# Side-chain replacements in a minibinder against FAM136A

The binder covers a helical surface of FAM136A from flowering plants (Mesangiospermae), where a strip of hydrophobic side chains runs between charged and polar ones. The starting design, a minibinder of 84 residues, lays helix 1 along this strip, while helices 2 and 3 meet charged residues beside it. All structures here are modeled, so every effect on binding is a prediction rather than a measurement.

Target sequence: MEHTGSMEERVVTDRIRRKLEEVNAAAQKHLAGVQDHVNFTMQQAYFKCAYECFDRRRSQEGINNCVENCSVPVLSANNVVETEMAKFQERLNRSLMVCQDKFEAAKLQKLKTHATEELESCVNRSIDDSIRVLPHLVDQIKSSLSIN

Starting binder: SLSFFFYFFLQEIEFLLFIVSAFSDDDDDDAKELARQLKELVESFVDEMEKTSSEEEKKEVQKEMRKKLDEIFDEYEKKEKKKK

Co-folded model of the target and the binder:
């Protein structure tokens, strides 16, 4: 009985660990690609902007200032991506903290076996919900940046 | 400063620390050692990421830390098998 109980908790721990790896992998899959895409698109836009700065009507100082200003949209775009990714992490963290709170409350009622099952269910739901949000988050970021 | 995936990995380890503590009692020496190893992994990861300057180096550190995390849990599982 004690060996079975300890083994069951280690199995649940392993399943939760694998689930955390799943959301980590999903975040890498969707969000790392977004950063690369945004970087490519914004660099392309930067050089187009900088190319247009070379105008005979401008002084050399005017050209230099124009080129310098071309970086502003790039910096703004990177900030949007970083902000939205941070919001995703914070939402997942809060969802997992709710799971923690529910588990601790169940332990006070001395229903540890049921509490363990509920914890795993809560974690699975939080992670599955977060994974489902990832493609929509990506679409939101791309839409926000393409609108200029 | 530090990338999103660095903080995301730290969040994963912190939650695992909660799980290990939540499923163990004060007499579980294996769980205490696991928790110590996880805390040490976090400290090492922070130190290594602060030393890196390139995205390629950061990716290698993240890969190495994931490998170490897996090794820590593999060792923990082996201790359970030996008790049987």
């Amino acid at each position: 009985m004690e060996h079975t109980g300890s083994m069951e908790e280690r199995v649940v721990t392993d399943r939760i660990r694998r689930k955390l790896e799943e959301v980590n992998a999903a975040a890498q899959k969707h969000l790392a690609g977004v950063q690369d895409h945004v970087n490519f698109t914004m660099q392309q836009a930067y050089f187009k902007c900088a190319y247009e700065c070379f105008d005979r009507r401008r002084s050399q100082e005017g050209i230099n200032n124009c080129v310098e200003n071309c970086s502003v949209p790039v910096l703004s775009a990177n900030n949007v991506v970083e902000t939205e990714m941070a919001k995703f992490q914070e939402r997942l963290n809060r969802s997992l903290m709710v799971c923690q709170d529910k588990f601790e409350a169940a332990k006070l009622q001395k229903l540890k076996t049921h509490a363990t099952e509920e914890l795993e269910s809560c974690v699975n739901r939080s992670i599955d919900d977060s994974i489902r949000v990832l493609p929509h988050l990506v679409d939101q970021i791309k839409s926000s940046l393409s609108i200029n | 400063s530090l990338s999103f995936f660095f903080y995301f990995f730290l969040q994963e380890i912190e939650f695992l620390l909660f799980i290990v503590s939540a499923f163990s009692d004060d007499d579980d020496d294996d769980a205490k050692e696991l928790a110590r190893q996880l805390k040490e992994l976090v400290e090492s990861f922070v130190d290594e990421m602060e030393k890196t300057s390139s995205e390629e180096e950061k990716k290698e550190v993240q890969k190495e830390m994931r490998k170490k995390l897996d090794e820590i849990f593999d060792e923990y599982e082996k201790k359970e098998k030996k008790k049987k």

Each variant is built on the running best and compared with it. Replaced residues belong to the binder, and the partners they contact belong to the target.

## 1. Phe4→Trp + Glu55→Tyr + Gln62→Glu

Phe4, in helix 1, rests on Leu31 and Met85. In helix 3, Glu55 has no stable partner and Gln62 grazes Gln28. These replacements make for an essentially unchanged binder in the prediction. Trp4 adds Ala27, Gln28 and Glu82, Tyr55 reaches Gln35, and Glu62 hydrogen-bonds to Asn24. Binder Phe5, however, leaves Leu31 and Ala32, which may offset the gains.

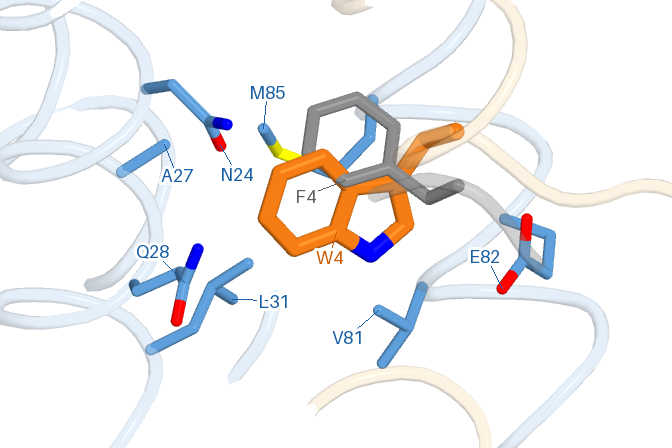
Phe4→Trp near target Ala27, Leu31 and Met85, with the old side chain gray, the new one orange and target residues blue. Dashes in these pictures mark polar contacts in a single prediction; the text counts only contacts that most of the models share.

## 2. Phe9→Tyr + Phe18→Ile + Arg66→Met

In helix 1, Phe9 brushes Asn24 and Phe18 lies against Gln100 and Leu119; Arg66, in helix 3, forms a salt bridge with Glu21. Predicted affinity is severely compromised. Tyr9 gains a hydrogen bond to Gln28, but Ile18 trades Leu119 for Met97 and Met66 disengages. Binder Ile19 also loses Thr13 and Ile16. No single loss can be blamed.

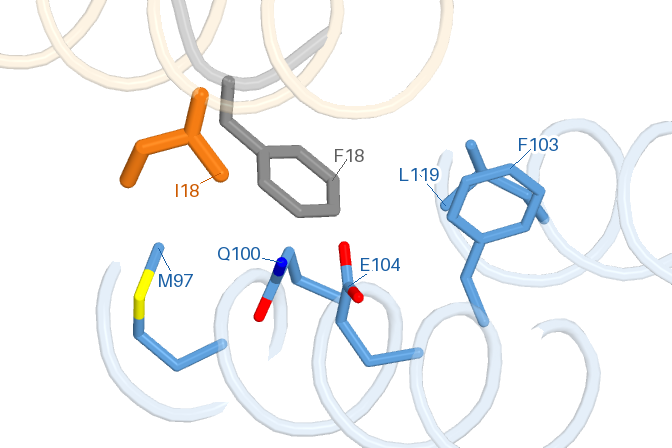
Phe18→Ile near target Met97, Gln100 and Leu119.

## 3. Phe4→Tyr + Phe5→Met + Gln11→Met

Along helix 1, Phe4 touches Leu31 and Met85, Phe5 covers those along with Gln28 and Ala32, and Gln11 meets Asn93. In simulations, this variant binds about as favorably as the running best. Met5 loses steady contact, while Tyr4 hydrogen-bonds to Asn24 and takes over Ala27, Phe88 and Gln89 from binder Phe8. Met11 adds Leu92 and Leu96. Packing seems redistributed rather than increased.

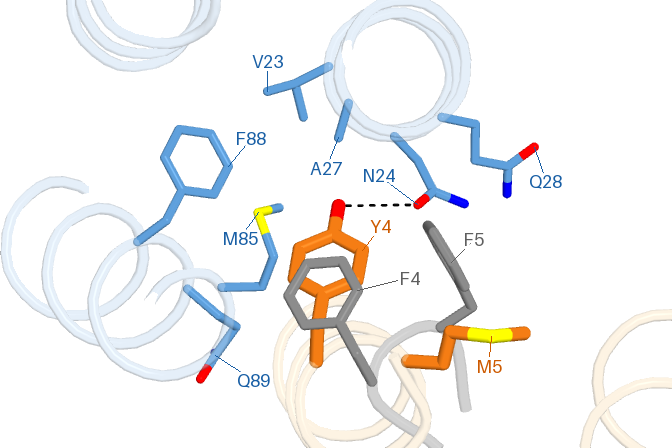
Phe4→Tyr + Phe5→Met near target Asn24, Met85 and Phe88.

## 4. Phe5→Ile + Gln11→Glu + Phe15→Trp

Phe5 and Gln11 begin as before, and Phe15, midway along helix 1, sits among Ile16, Leu20, Leu96, Gln100 and Val123. Engineered into the running best, these replacements are predicted to loosen binding. Ile5 keeps only Gln28, Glu11 shifts to Gln89, and Trp15 gains Leu119 but leaves Ile16 and Leu20. The larger indole may fit this hydrophobic pocket poorly, though its effect is not isolated.

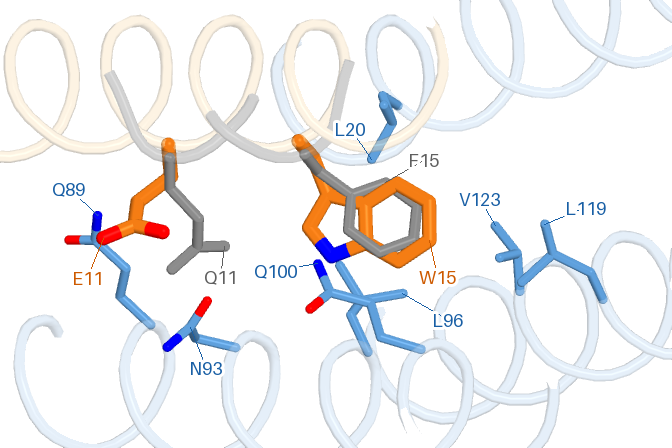
Phe15→Trp + Gln11→Glu near target Leu20, Gln89 and Leu96.

## 5. Tyr7→Phe + Glu12→Pro + Tyr76→Met

In helix 1, Tyr7 makes a backbone hydrogen bond with Gln89, and Glu12 touches Leu20 and hydrogen-bonds to Asn24. Tyr76, in helix 3, lies against Arg10 and hydrogen-bonds to it. This variant may well bind far less tightly, according to the model. Packing on Gln89, Leu20 and Arg10 remains, but those hydrogen bonds disappear. Proline lacks the amide hydrogen that a helix needs, so distortion of helix 1 is a plausible cause.

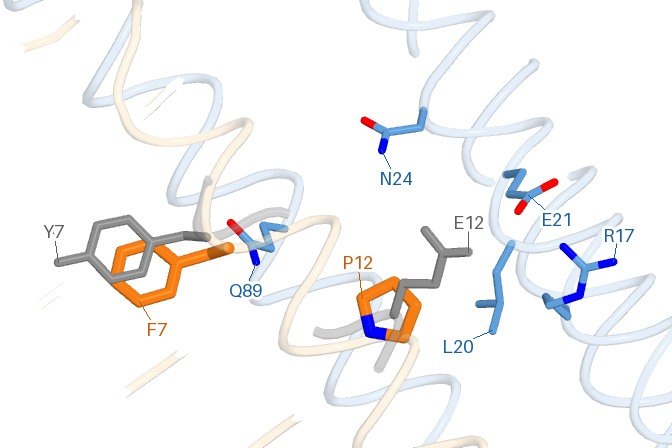
Glu12→Pro + Tyr7→Phe near target Leu20, Asn24 and Gln89.

## 6. Phe23→Tyr + Asp30→Glu + Arg66→Tyr

Phe23, at the end of helix 1, nestles among Glu9, Val12, Thr13, Phe103, Thr116 and Leu119. Asp30, in helix 2, pairs with Arg10, and Arg66 with Glu21. Together the replacements make for a much worse predicted binder. Tyr23 keeps only Glu9 and a hydrogen bond to Thr13, Glu30 disengages, and Tyr66 touches Glu21 and hydrogen-bonds to Asn24. A hydroxyl may be hard to bury at position 23, and the lost salt bridges may add to the cost.

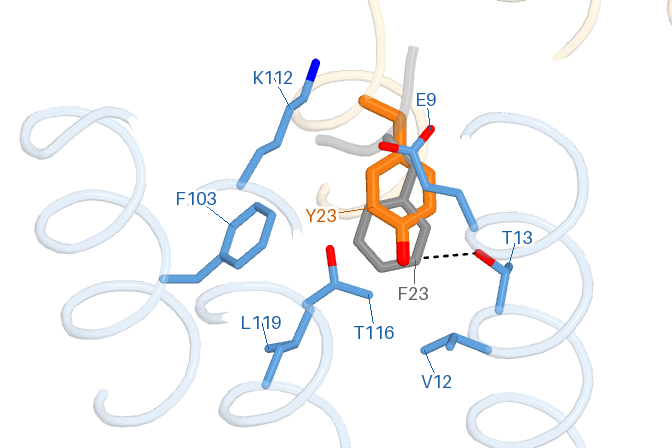
Phe23→Tyr near target Glu9, Thr13 and Phe103.

## 7. Phe8→Met + Phe18→Tyr + Ser24→His

Phe8, in helix 1, contacts Val23, Asn24, Ala27, Phe88, Gln89 and Leu92, and Phe18 touches Gln100 and Leu119. Ser24, in the following loop, has no steady partner. Predicted affinity is improved, and this variant becomes the running best. Met8 gives up Val23 and Ala27, the latter passing to binder Phe4. Tyr18 hydrogen-bonds to Glu104, and His24 grazes Thr13. A flexible methionine and a hydroxyl facing an acid could both help. The gain comes despite losing the salt bridge from binder Arg66 to Glu21.

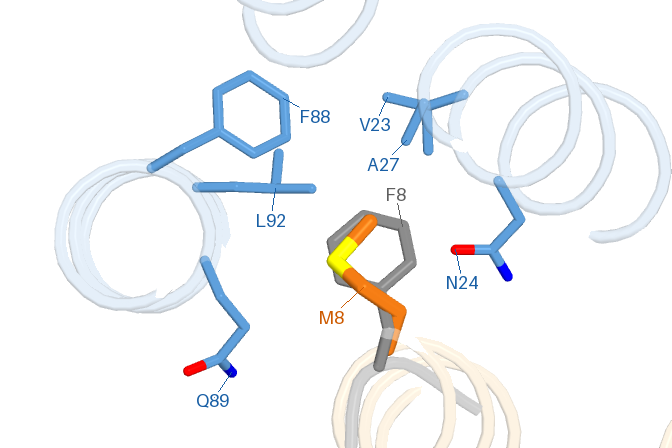
Phe8→Met near target Asn24, Phe88 and Leu92.

## 8. Tyr7→Arg + Glu33→Leu + Tyr76→Phe

Tyr7 now only brushes Gln89, Glu33 in helix 2 has no lasting contact, and Tyr76 packs against and hydrogen-bonds to Arg10. The simulated variant binds about as favorably as the running best. Arg7 stays peripheral and Leu33 finds no partner. Phe76 still lies against Arg10, suggesting that the hydroxyl is dispensable.

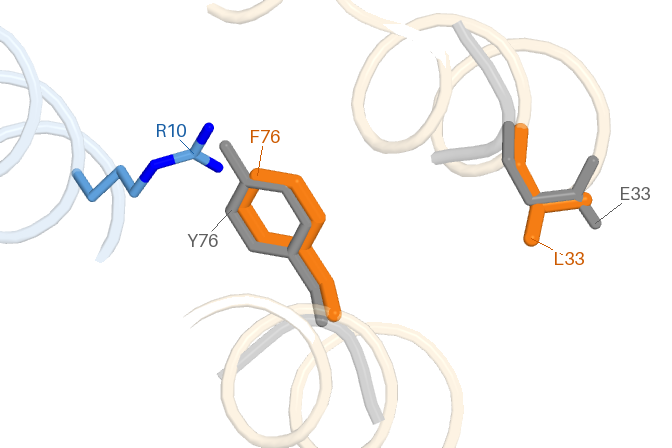
Tyr76→Phe + Glu33→Leu, with target Arg10.

## 9. Leu16→Ile + Tyr18→Trp + Phe73→Val

In helix 1, Leu16 touches Arg17 and Leu20, and Tyr18 meets Gln100 and Glu104. Phe73, in helix 3, rests on Arg17. These replacements are expected to loosen binding greatly. Ile16 loses Leu20, Trp18 adds Phe103 and Leu119, and Val73 still reaches Arg17. The contacts explain little, but isoleucine and valine branch near the backbone and may disturb the packing around target Arg17.

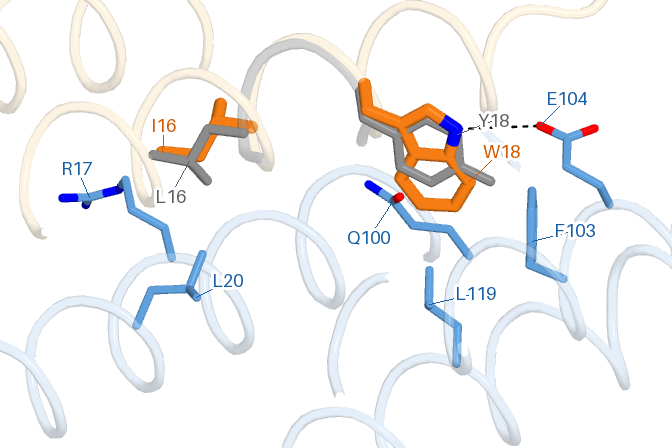
Tyr18→Trp + Leu16→Ile near target Arg17, Leu20 and Glu104.

## 10. Phe4→Tyr + Phe15→Tyr + Lys84→Val

Phe4 spans Ala27, Leu31, Met85, Phe88 and Gln89, Phe15 fills its pocket around Leu20 and Leu96, and the C-terminal Lys84 touches Met7. As modeled, this variant may well bind as tightly as the running best. Tyr4 covers less surface and Val84 only skims Met7. Tyr15 retains Leu20, Leu96 and Val123 and hydrogen-bonds to the Leu96 backbone, which may explain why its hydroxyl is tolerated.

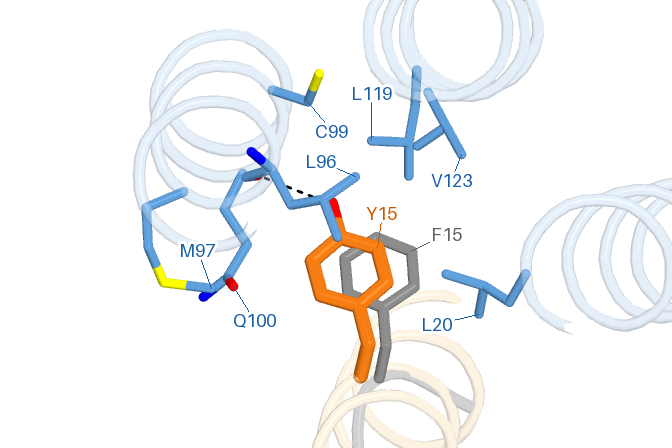
Phe15→Tyr near target Leu20, Leu96 and Val123.

## 11. Phe23→Val + Tyr76→Phe + Glu77→Ile

Phe23 contacts Glu9, Val12, Phe103, Thr116 and Leu119. In helix 3, Tyr76 engages Arg10, and Glu77 sits near the like-charged Asp14. These replacements make for a better predicted binder, and all are carried forward. Val23 keeps only Glu9 and Phe103, Phe76 stays on Arg10, and Ile77 packs against Arg10 and Asp14. Exchanging repulsion for packing plausibly helps. The smaller valine may also let this end settle, since binder Ala22 gains a backbone hydrogen bond with Lys107.

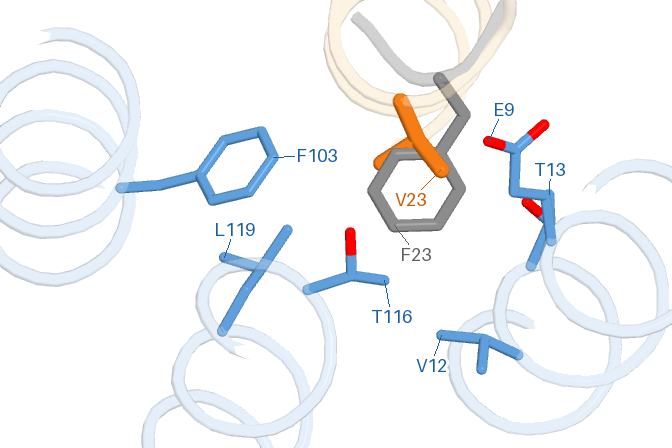
Phe23→Val near target Glu9, Phe103 and Leu119.

## 12. Phe4→Trp + Glu12→Ile + Glu80→Gly

Phe4 covers the patch around Leu31 and Met85, and Glu12 touches Leu20 and hydrogen-bonds to Asn24. Glu80, late in helix 3, meets Met7 and pairs with Arg10. Computed affinity is essentially unaltered. Trp4 extends to Gln28 and Glu82, Ile12 packs against Leu20 and Asn24, and Gly80 nearly loses contact. Neither glutamate seems essential, which strengthens the suspicion of proline in variant 5.

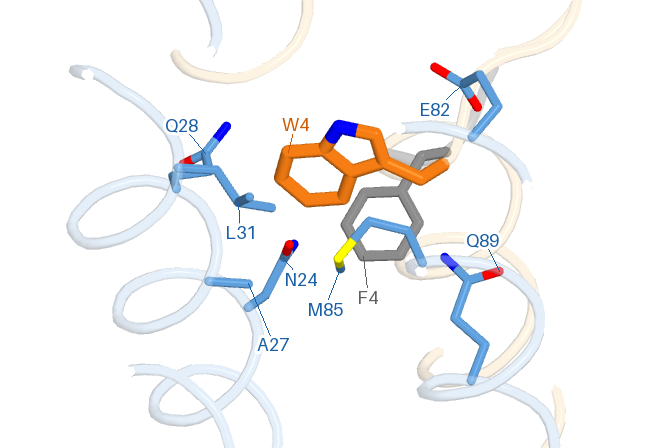
Phe4→Trp near target Gln28, Glu82 and Met85.

## 13. Phe73→Asp + Phe76→Asp + Lys83→Asp

Phe73 lies across Thr13, Asp14 and Arg17, Phe76 rests on Arg10, and Lys83, in the tail, sits near that same arginine. In simulations, this variant binds far less favorably than the running best. Asp73 forms salt bridges with Arg17 and Arg18 but lies close to Asp14, Asp76 disengages, and Asp83 approaches Glu2. New ion pairs apparently cannot make up for lost aromatic packing and added repulsion.

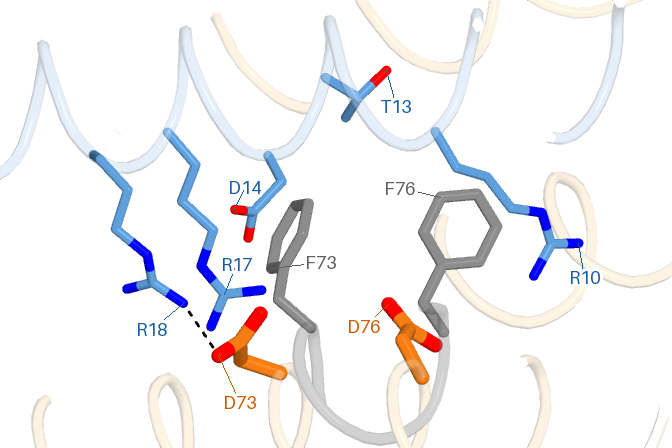
Phe73→Asp + Phe76→Asp near target Arg10, Asp14 and Arg17.

## 14. Tyr7→Arg + Gln11→Leu + Tyr18→Arg

Tyr7 grazes Gln89, Gln11 touches Asn93, and Tyr18 hydrogen-bonds to Glu104 and the Gln100 backbone. The replacements are predicted to preserve binding, and the running best stays. Arg7 pairs with Glu82 and hydrogen-bonds to Gln89, Leu11 covers Gln89 and Asn93, and Arg18 touches Met97 and Gln100 without hydrogen bonds. Gains and losses along helix 1 may cancel.

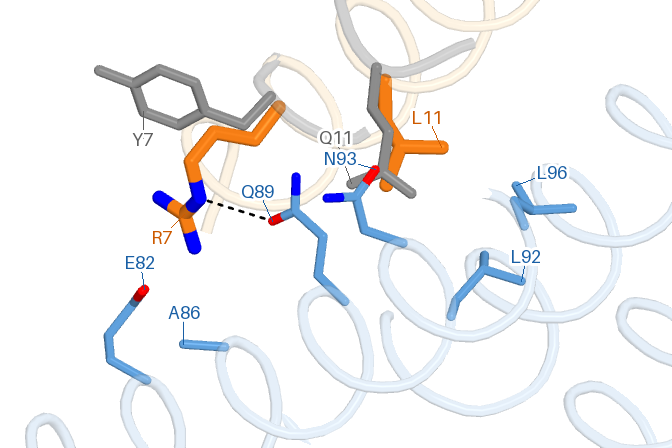
Gln11→Leu + Tyr7→Arg near target Glu82, Gln89 and Asn93.

## 15. Tyr18→Trp + His24→Phe + Glu80→Gly

Tyr18 engages Gln100 and Glu104, His24 lies against Glu9 and Arg10 and hydrogen-bonds to Thr13, and Glu80 pairs with Arg10. The model suggests this variant may well bind as tightly as the running best. Those polar links vanish, but Trp18 adds Phe103 and Leu119, and Phe24 keeps Glu9 and Arg10. Tolerance of Trp18 here points toward binder positions 16 or 73 as the trouble in variant 9.

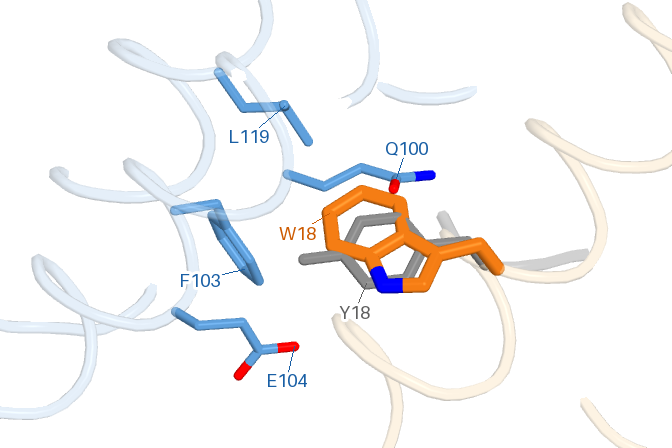
Tyr18→Trp near target Phe103, Glu104 and Leu119.

## 16. Gln11→Leu + Tyr18→Trp + Ile19→Ala

Gln11 meets Asn93, Tyr18 bonds to Gln100 and Glu104, and its neighbor Ile19 contacts Thr13, Ile16 and Leu119. The result is a practically unchanged predicted binder. Leu11 keeps Asn93, and Ala19 makes no steady contact. Trp18 reaches Phe103 and Leu119 and might be compensating.

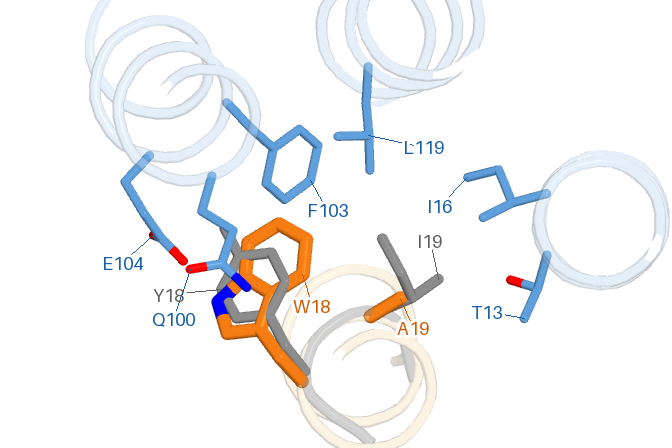
Tyr18→Trp + Ile19→Ala near target Ile16, Phe103 and Leu119.

## 17. Ile19→Ala + Arg66→Asn + Asp70→Glu

Ile19 again starts on Thr13, Ile16 and Leu119. In helix 3, Arg66 touches Glu21, and Asp70 pairs with Arg17 while lying near Glu21. Predicted affinity is largely unaltered. Ala19 and Asn66 disengage, and Glu70 only brushes Arg17. Since binder Tyr18 is retained, Ile19 seems dispensable even without a neighboring tryptophan.

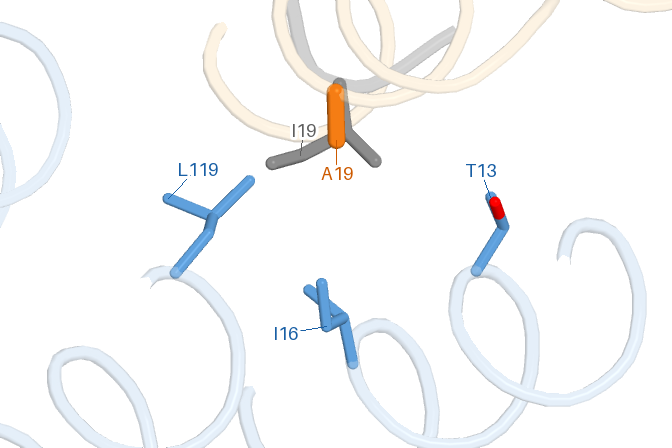
Ile19→Ala near target Thr13, Ile16 and Leu119.

## 18. Phe5→Leu + Gln11→Gly + Asp74→Glu

Phe5 covers Ala27, Gln28 and Leu31, Gln11 touches Asn93, and Asp74, in helix 3, grazes Arg18. In simulations, this variant binds about as favorably as the running best. Leu5 keeps only Gln28, and Gly11 and Glu74 have no stable partners, so the surrendered contacts probably contribute little.

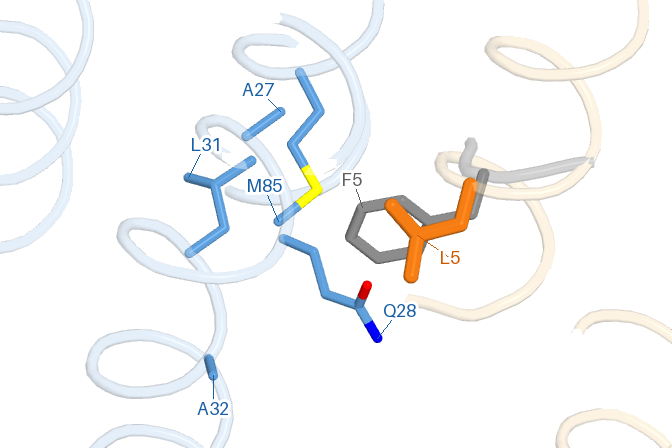
Phe5→Leu near target Ala27, Gln28 and Leu31.

## The preferred design and what the target favors

Variant 11 is the best overall, with a confidently modeled interface and better predicted binding than the start. It carries Phe8→Met + Phe18→Tyr + Ser24→His from variant 7, together with Phe23→Val + Tyr76→Phe + Glu77→Ile.

Final binder: SLSFFFYMFLQEIEFLLYIVSAVHDDDDDDAKELARQLKELVESFVDEMEKTSSEEEKKEVQKEMRKKLDEIFDEFIKKEKKKK

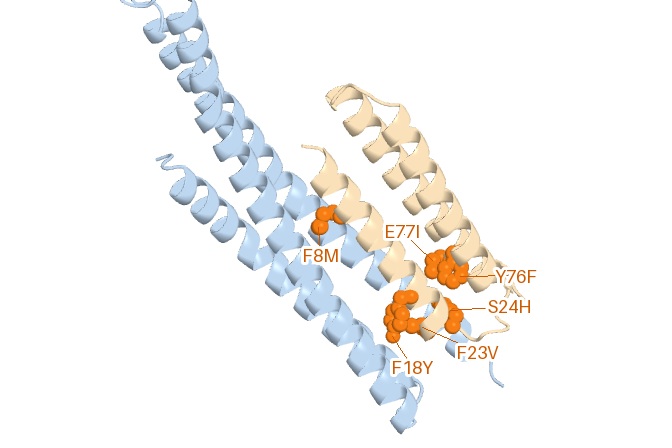
The final complex, with the target pale blue, the binder pale orange and side chains that differ from the start as orange spheres.

Because replacements always come in groups, preferences at single positions remain inferences. On helix 1, the predictions favor an aromatic residue at binder position 4 against target Leu31 and Met85, methionine at 8, and phenylalanine or tyrosine at 15 in the pocket around target Leu20 and Leu96. They also favor leucine at 16, tyrosine at 18 facing target Glu104 (tryptophan or arginine can be tolerated), and a small hydrophobic residue at 23.

On helix 3, they favor packing against the target's Arg10, Asp14 and Arg17, with phenylalanine at binder position 73, an aromatic ring at 76 and isoleucine at 77. Asp30, paired with target Arg10, is worth keeping, whereas binder positions 5, 7, 11, 19 and 80 appear permissive.

The predictions argue against proline within helix 1, tryptophan at 15, tyrosine at 23, shrinking the rings at 73 and 76, and acidic side chains beside target Asp14. Even the charged part of this surface appears to reward close nonpolar packing more than additional salt bridges.